The target is a plasmid stabilization system protein from Alphaproteobacteria.

Target sequence: MTEERFEVELTQGAEDDLETIHVYLAEHRSAEAAESLLDAFLEKIHTLERYPDRGSIPKELETLGIREFRQVLLDPYRLIYRVIGSKVFILVIADGRRDMQALLERRLLAR

Starting binder sequence: MYSEEDYERIESIKEKLKAFREERKRMKKELSPEEYKKWAKEKSWELLLEMLALFREIRERRRQ

Predicted starting complex, target first:
């Protein structure tokens, strides 16, 4: 098994997403929920550093023939990323129960 | 690639989260419920910002 490690980087959009979610959880759930978000996020970073290929392809994009993005769950949020070389770019973190089609088209395809 | 310093900083954040969890147990006993919730929220926000600042620095360095 290779000991390759991937450098995980957040886009500004993903940083904004995480900040917004943290504020929501702290205001409307509990401080413990906001803390758990950080714990889960760092665990996903650790996984993405080693095994970025294990994420699934978002169904909304796959039906459009777009297979360059992957996702992992940051329950109940979806963490959407792309692997380029030895880097993982986290692009979107969003509630997976929302209309993800429009969100993903706006955030990922309207470059 | 992450530098050795980058890996050390990421590990430092993980250690701070572990330390925060232990401190939270103590503060829950020392503070009123309202004070505890406010304190815990502020500390977790500080940790989030520290983590994000690290990823920003890594991103900025790569663009240089």
């Amino acid at each position: 098994m290779t000991e390759e490690r991937f450098e995980v980087e957040l886009t500004q959009g993903a940083e904004d997403d995480l900040e917004t979610i943290h504020v929501y959880l702290a205001e409307h759930r509990s401080a413990e929920a906001a803390e758990s978000l950080l714990d889960a996020f760092l665990e996903k970073i650790h996984t993405l550093e080693r095994y970025p290929d294990r994420g699934s392809i978002p169904k909304e994009l796959e039906t459009l023939g777009i297979r360059e993005f992957r996702q992992v769950l940051l329950d109940p949020y979806r963490l959407i990323y792309r692997v380029i070389g030895s880097k993982v770019f986290i692009l979107v973190i969003a509630d997976g129960r929302r209309d993800m089609q429009a969100l993903l088209e706006r955030r990922l395809l309207a470059r | 690639m992450y530098s050795e310093e980058d890996y050390e900083r990421i590990e430092s954040i993980k250690e701070k989260l572990k330390a925060f969890r232990e401190e939270r147990k103590r503060m829950k006993k020392e503070l009123s419920p309202e004070e505890y919730k406010k304190w815990a929220k502020e500390k977790s926000w500080e940790l989030l910002l520290e983590m994000l600042a690290l990823f920003r620095e890594i991103r900025e360095r790569r663009r240089q």

All structures and binding outcomes here are predictions from a modeled interface, not measurements.

Incorporating R24M is predicted to boost affinity. In the binder's first helix, R24 forms salt bridges with target E32 and E35. Methionine gives these up but lies against both glutamates and target A31, suggesting that a nonpolar chain can suit the carbon stems of acidic residues. The variant becomes the parent sequence, on which further substitutions are made.

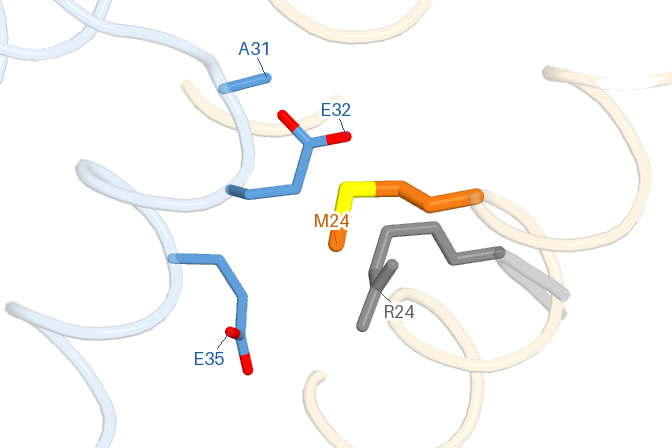
R24M beside target A31, E32 and E35, with the old side chain in gray, the new one in orange and target residues in blue. Only one of the repeated predictions is pictured each time, with dashes for its possible hydrogen bonds; the text goes by what most predictions agree on, which may be fewer bonds.

Set against the parent sequence, M1R+R21Y is predicted to underperform it by a wide margin. Binder M1, in the N-terminal loop, has a backbone hydrogen bond to target E7, while R21 in the first helix pairs with target E35 and D39. The variant has no reliable bound arrangement. Tyrosine cannot form those salt bridges, a plausible cause, though this variant does not separate the two substitutions.

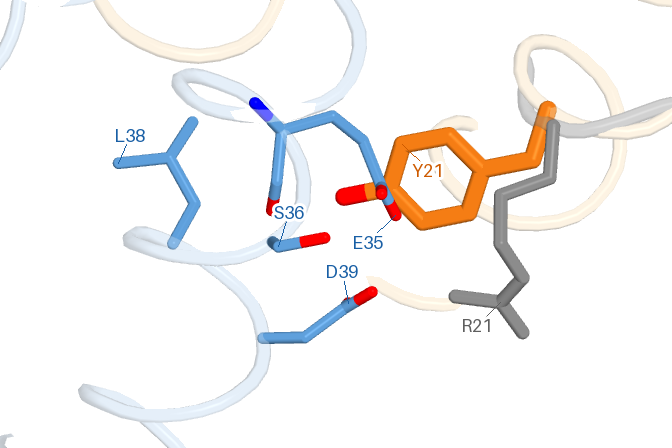
R21Y, laid onto the earlier design's pose, with target E35, S36, L38 and D39.

The computed outcome of L17F for engagement of the target is a large loss. Binder L17, in the first helix, rests against target L38, and with phenylalanine the complex can no longer be modeled with confidence. Both side chains are hydrophobic, so the ring may be too large or rigid for the space.

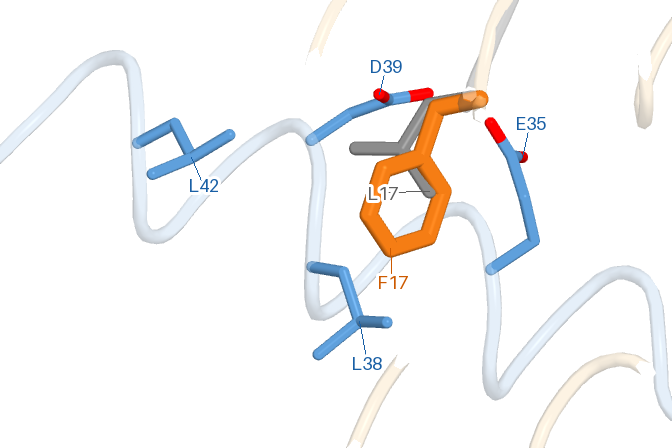
L17F, laid onto the earlier design's pose, with target E35, L38, D39 and L42.

The L52H change is expected to hurt binding severely. Binder L52, in the second helix, lies against target E15, and the histidine variant has no well-defined position on the target. A short, mostly uncharged ring may neither pack like leucine nor pair well with the nearby acids.

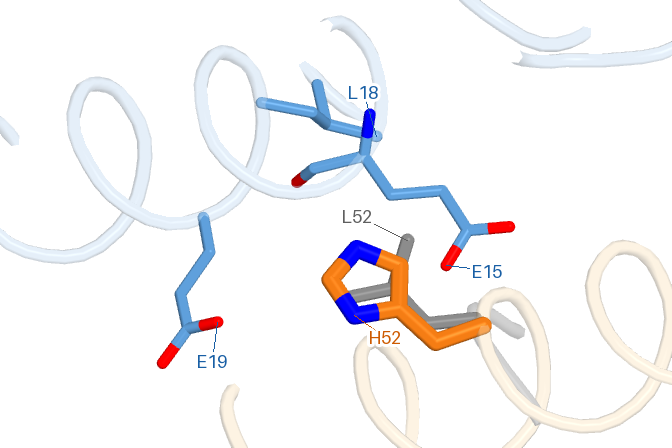
L52H with target E15, L18 and E19.

Incorporating F55V is predicted to reduce affinity sharply. From the binder's second helix, F55 reaches a hydrophobic patch formed by target L10, F41, L42 and I45. With valine the docking becomes uncertain, probably because the side chain is too short to fill the patch.

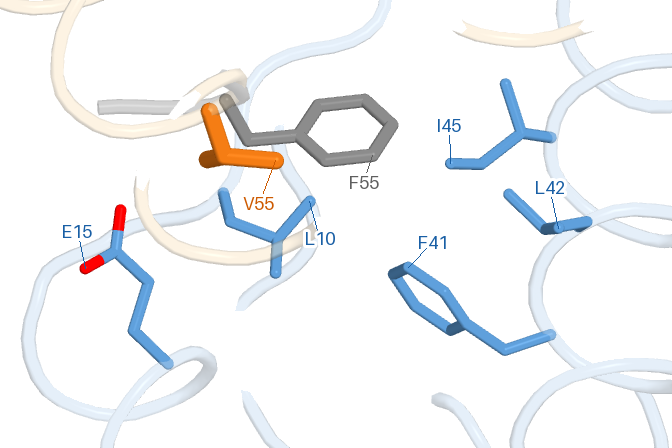
F55V with target L10, E15, F41, L42 and I45.

In the modeled comparison, L48P falls far short of the parent sequence. Binder L48 sits midway along the second helix, against target L18, E19, H22 and L38, and the variant yields no credible complex. Proline offers less packing surface and lacks the backbone NH that a helix needs, so it likely disturbs both contact and fold.

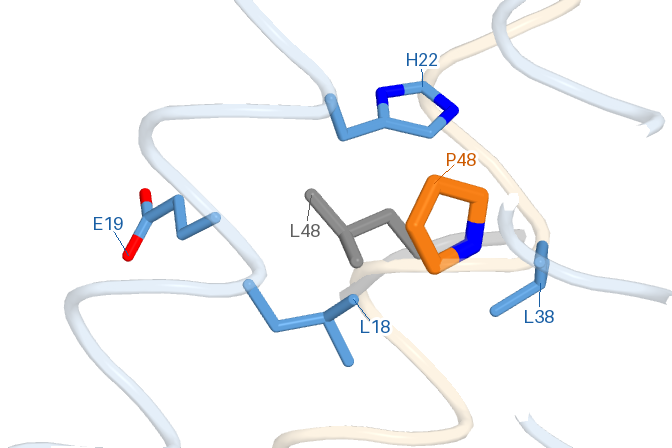
L48P with target L18, E19, H22 and L38.

For R59M, the predicted result is a large loss of target engagement. Binder R59, late in the second helix, forms a salt bridge with target E15 and hydrogen bonds to target Q12 and the backbone of L10. Methionine keeps much of the length but not the charge or the hydrogen bond donors, which may explain why no dependable binding mode emerges.

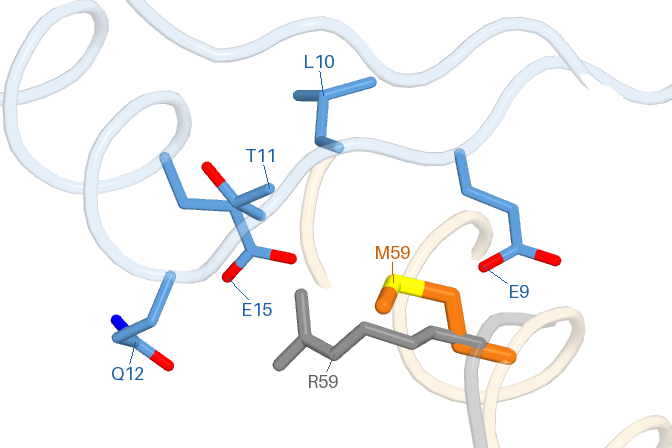
R59M with target E9, L10, T11, Q12 and E15.

The R59F change is predicted to hurt binding badly. Phenylalanine cannot reproduce the arginine's bonds to target L10, Q12 and E15 either, and the binder's placement is again unresolved. The site appears to need polar chemistry that hydrophobic bulk cannot replace.

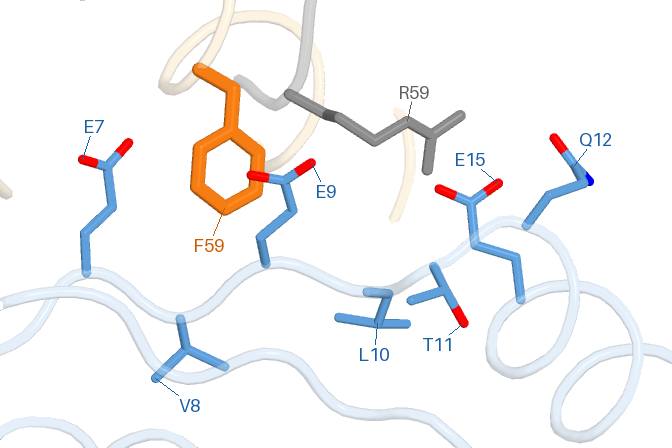
R59F with target E7 through Q12 and E15.

Incorporating L48F+L52K is expected to raise affinity. Binder F48 presents a larger surface to the same target residues that leucine touched: L18, E19, H22 and L38. Binder K52 keeps the packing against target E15 and adds a salt bridge to E19, showing a reach that histidine lacks. Either substitution or both could account for the gain, and they pass together into the parent sequence.

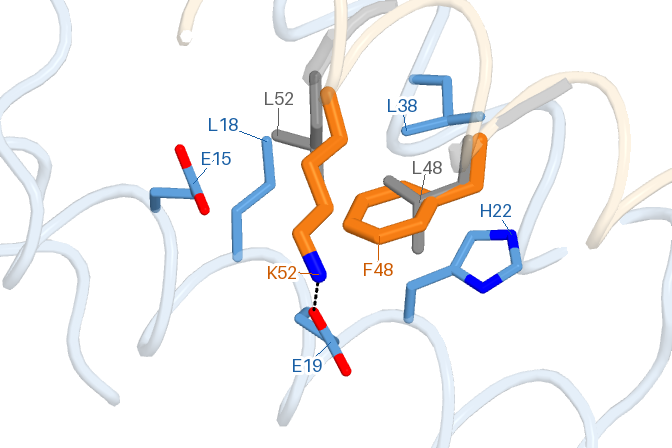
L48F+L52K with target E15, L18, E19, H22 and L38.

Compared with this parent sequence, M1W+F55M is predicted to perform about equally. Binder M1 only grazes target E7, and tryptophan finds no lasting contact. Binder M55 still meets target L10 and I45 but loses F41 and L42, while binder I13 now packs against L42. Methionine seems long enough to serve where valine does not, but the pair is not carried forward.

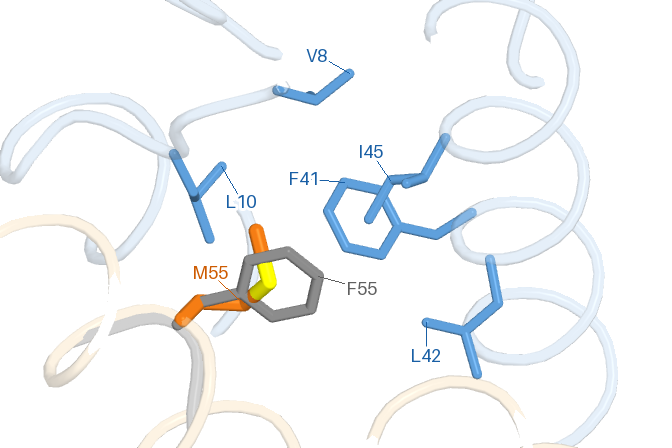
F55M with target V8, L10, F41, L42 and I45.

The modeled outcome of Y36R+I58V is a large loss. In the binder's second helix, Y36 packs against target E32 and hydrogen bonds to it, while I58 just brushes target V8. Neither replacement holds a steady contact, despite arginine's complementary charge. Binder M24 also loses its packing on target A31 and E35, and binder Y2 its packing on target E7. The share due to each substitution is unknown.

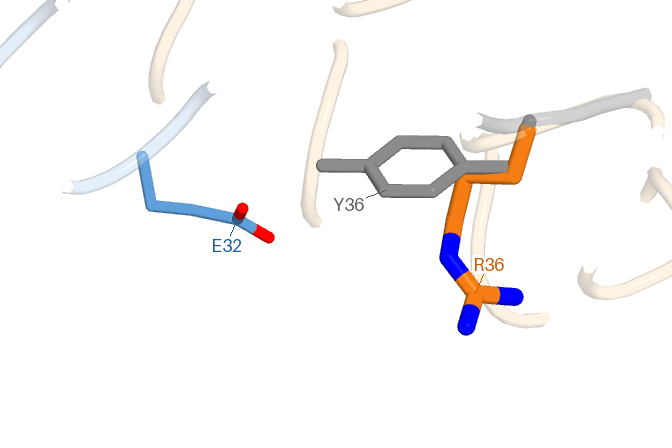
Y36R with target E32.

The R21Y+A40M change is expected to hurt binding greatly. Binder R21 again loses its ability to pair with target E35 and D39, and A40, a second-helix residue in faint contact with target A31, becomes much larger. No trustworthy complex results. R21Y is common to two heavy losses, though crowding by methionine could contribute here.

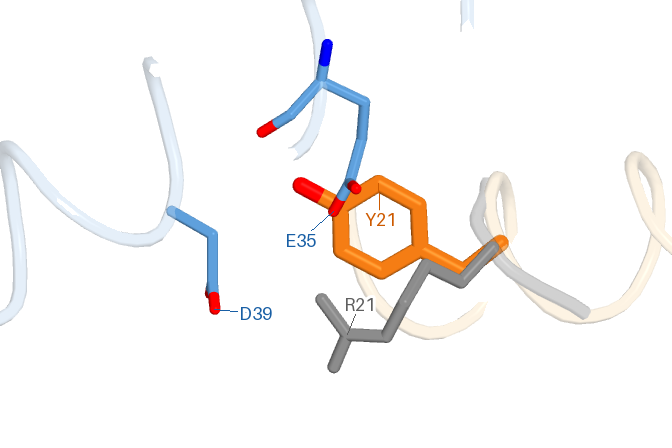
R21Y, laid onto the earlier design's pose, with target E35 and D39.

Incorporating Y36M is predicted to reduce affinity. Methionine keeps neither the tyrosine's hydrogen bond nor its packing with target E32. Binder R21 also loses its salt bridge to target D39, binder R62 its bridge to target E9, and binder M24 its packing on target E35. Since M24 loses contact in both variants at position 36, the tyrosine may help seat this end of the binder.

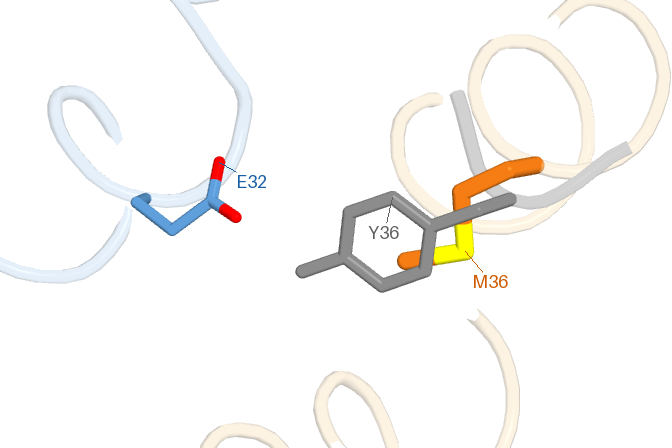
Y36M with target E32.

By prediction, Y7F roughly matches the parent sequence. Binder Y7, early in the first helix, makes only glancing contact with target R5, and phenylalanine makes none that persists. The hydroxyl appears to contribute little, and the parent sequence keeps its tyrosine.

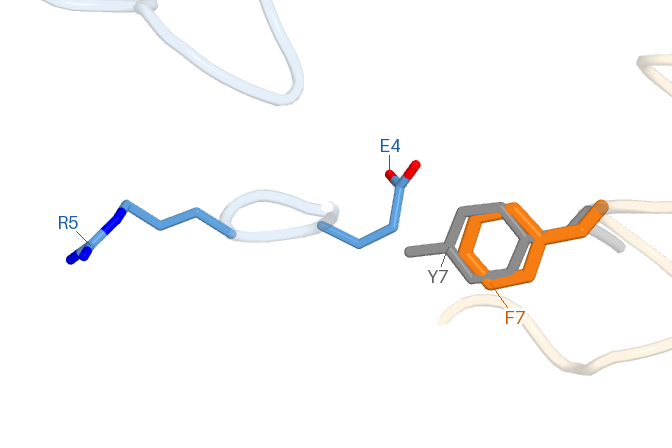
Y7F with target E4 and R5.

For F48D+R59S, the computed outcome is a steep loss of engagement, with no convincing bound structure. Aspartate replaces the binder's ring with a negative charge near target L18, L38 and the acidic E19. Serine is likely too short for the arginine's bonds to target L10, Q12 and E15, and has no charge. Either substitution could be enough to explain the result.

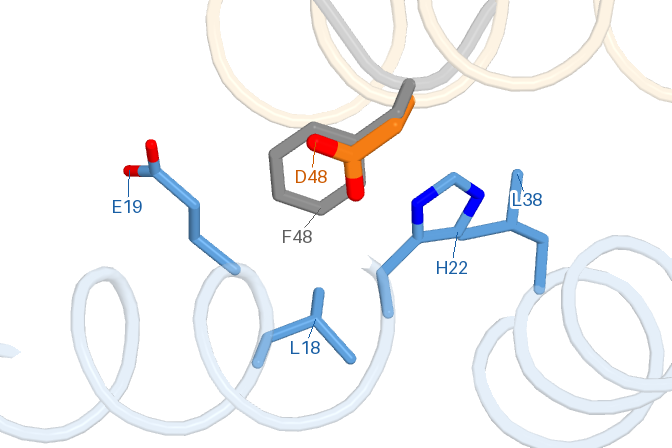
F48D with target L18, E19, H22 and L38.

The I13V change is predicted to be about neutral for binding. Isoleucine and valine at this position in the binder's first helix both touch target L42 only lightly, so the lost carbon seems to matter little. The distant salt bridge from binder R62 to target E9 disappears without evident cost. The substitution is not retained.

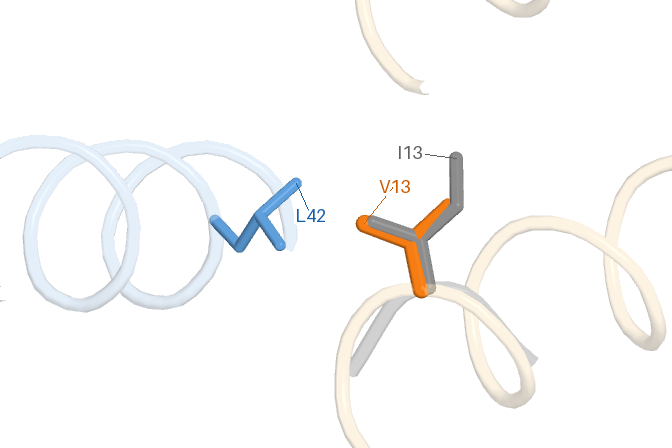
I13V with target L42.

Incorporating M1R alone is expected to leave affinity essentially unchanged. Like methionine, arginine at the binder's N-terminus only skims target E7, and the parent sequence stays as it is. Although the background now differs, this tolerance points to R21Y as the likelier cause of the earlier loss with M1R+R21Y.

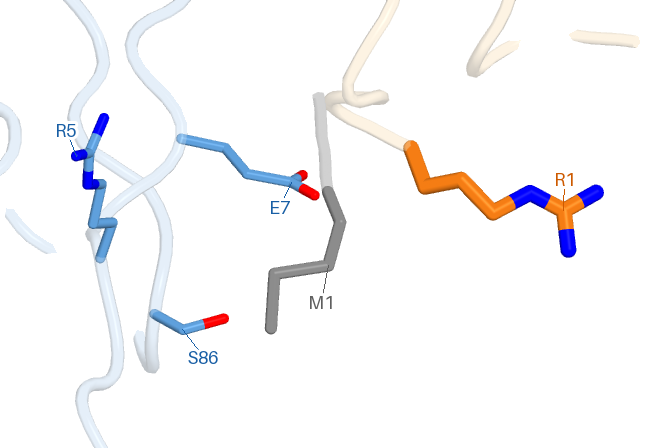
M1R with target R5, E7 and S86.

Set against the parent sequence, S44N is predicted to outperform it. Binder S44, in the second helix, hydrogen bonds to target H22. Asparagine keeps that bond, packs against target H22 and A34, and adds hydrogen bonds to the target backbone at A31 and E35. Its longer amide apparently spans partners that serine cannot reach at once, and the substitution is kept.

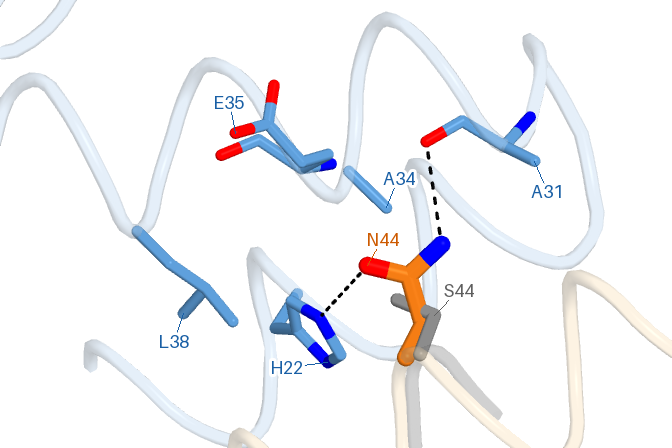
S44N with target H22, A31, A34, E35 and L38.

The best design overall carries R24M+S44N+L48F+L52K. It has a confidently modeled interface and is predicted to bind far better than the starting binder.

Final binder sequence: MYSEEDYERIESIKEKLKAFREEMKRMKKELSPEEYKKWAKEKNWELFLEMKALFREIRERRRQ

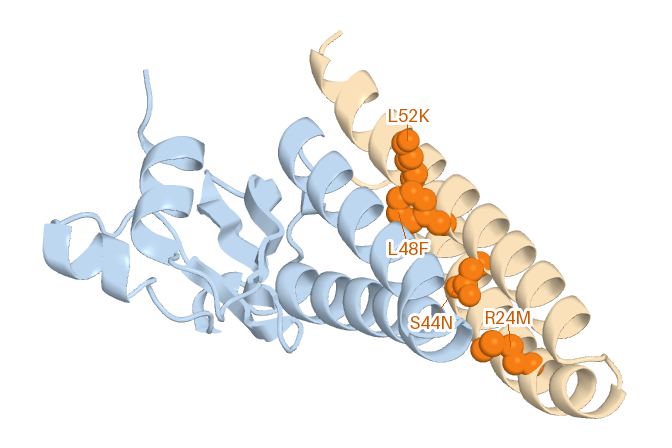
The final complex, with the target in pale blue, the binder in pale orange and the side chains that differ from the start as orange spheres.

For this target, the predictions favor a closely fitted hydrophobic center on the binder: leucine at 17 against target L38, phenylalanine at 48 against target L18, H22 and L38, and phenylalanine or possibly methionine at 55 against the patch around target L10 and I45. They disfavor a phenylalanine ring at 17, a short valine at 55, and proline or probably aspartate at 48.

Around that center, they favor long basic side chains facing the target's acids. Binder R59 bonds to target L10, Q12 and E15, and binder R21 to target E35 and D39; every variant that removes either arginine is predicted to fare far worse. Binder K52, tested only alongside F48, reaches target E19, whereas histidine there is disfavored.

Opposite charge is not always the preferred partner, however. Near target A31, E32 and E35, the predictions favor methionine over arginine at binder position 24, tyrosine at 36, and asparagine at 44 to link target H22 with the neighboring backbone. Binder positions 1, 7 and 13 tolerate the substitutions tried, with no predicted gain.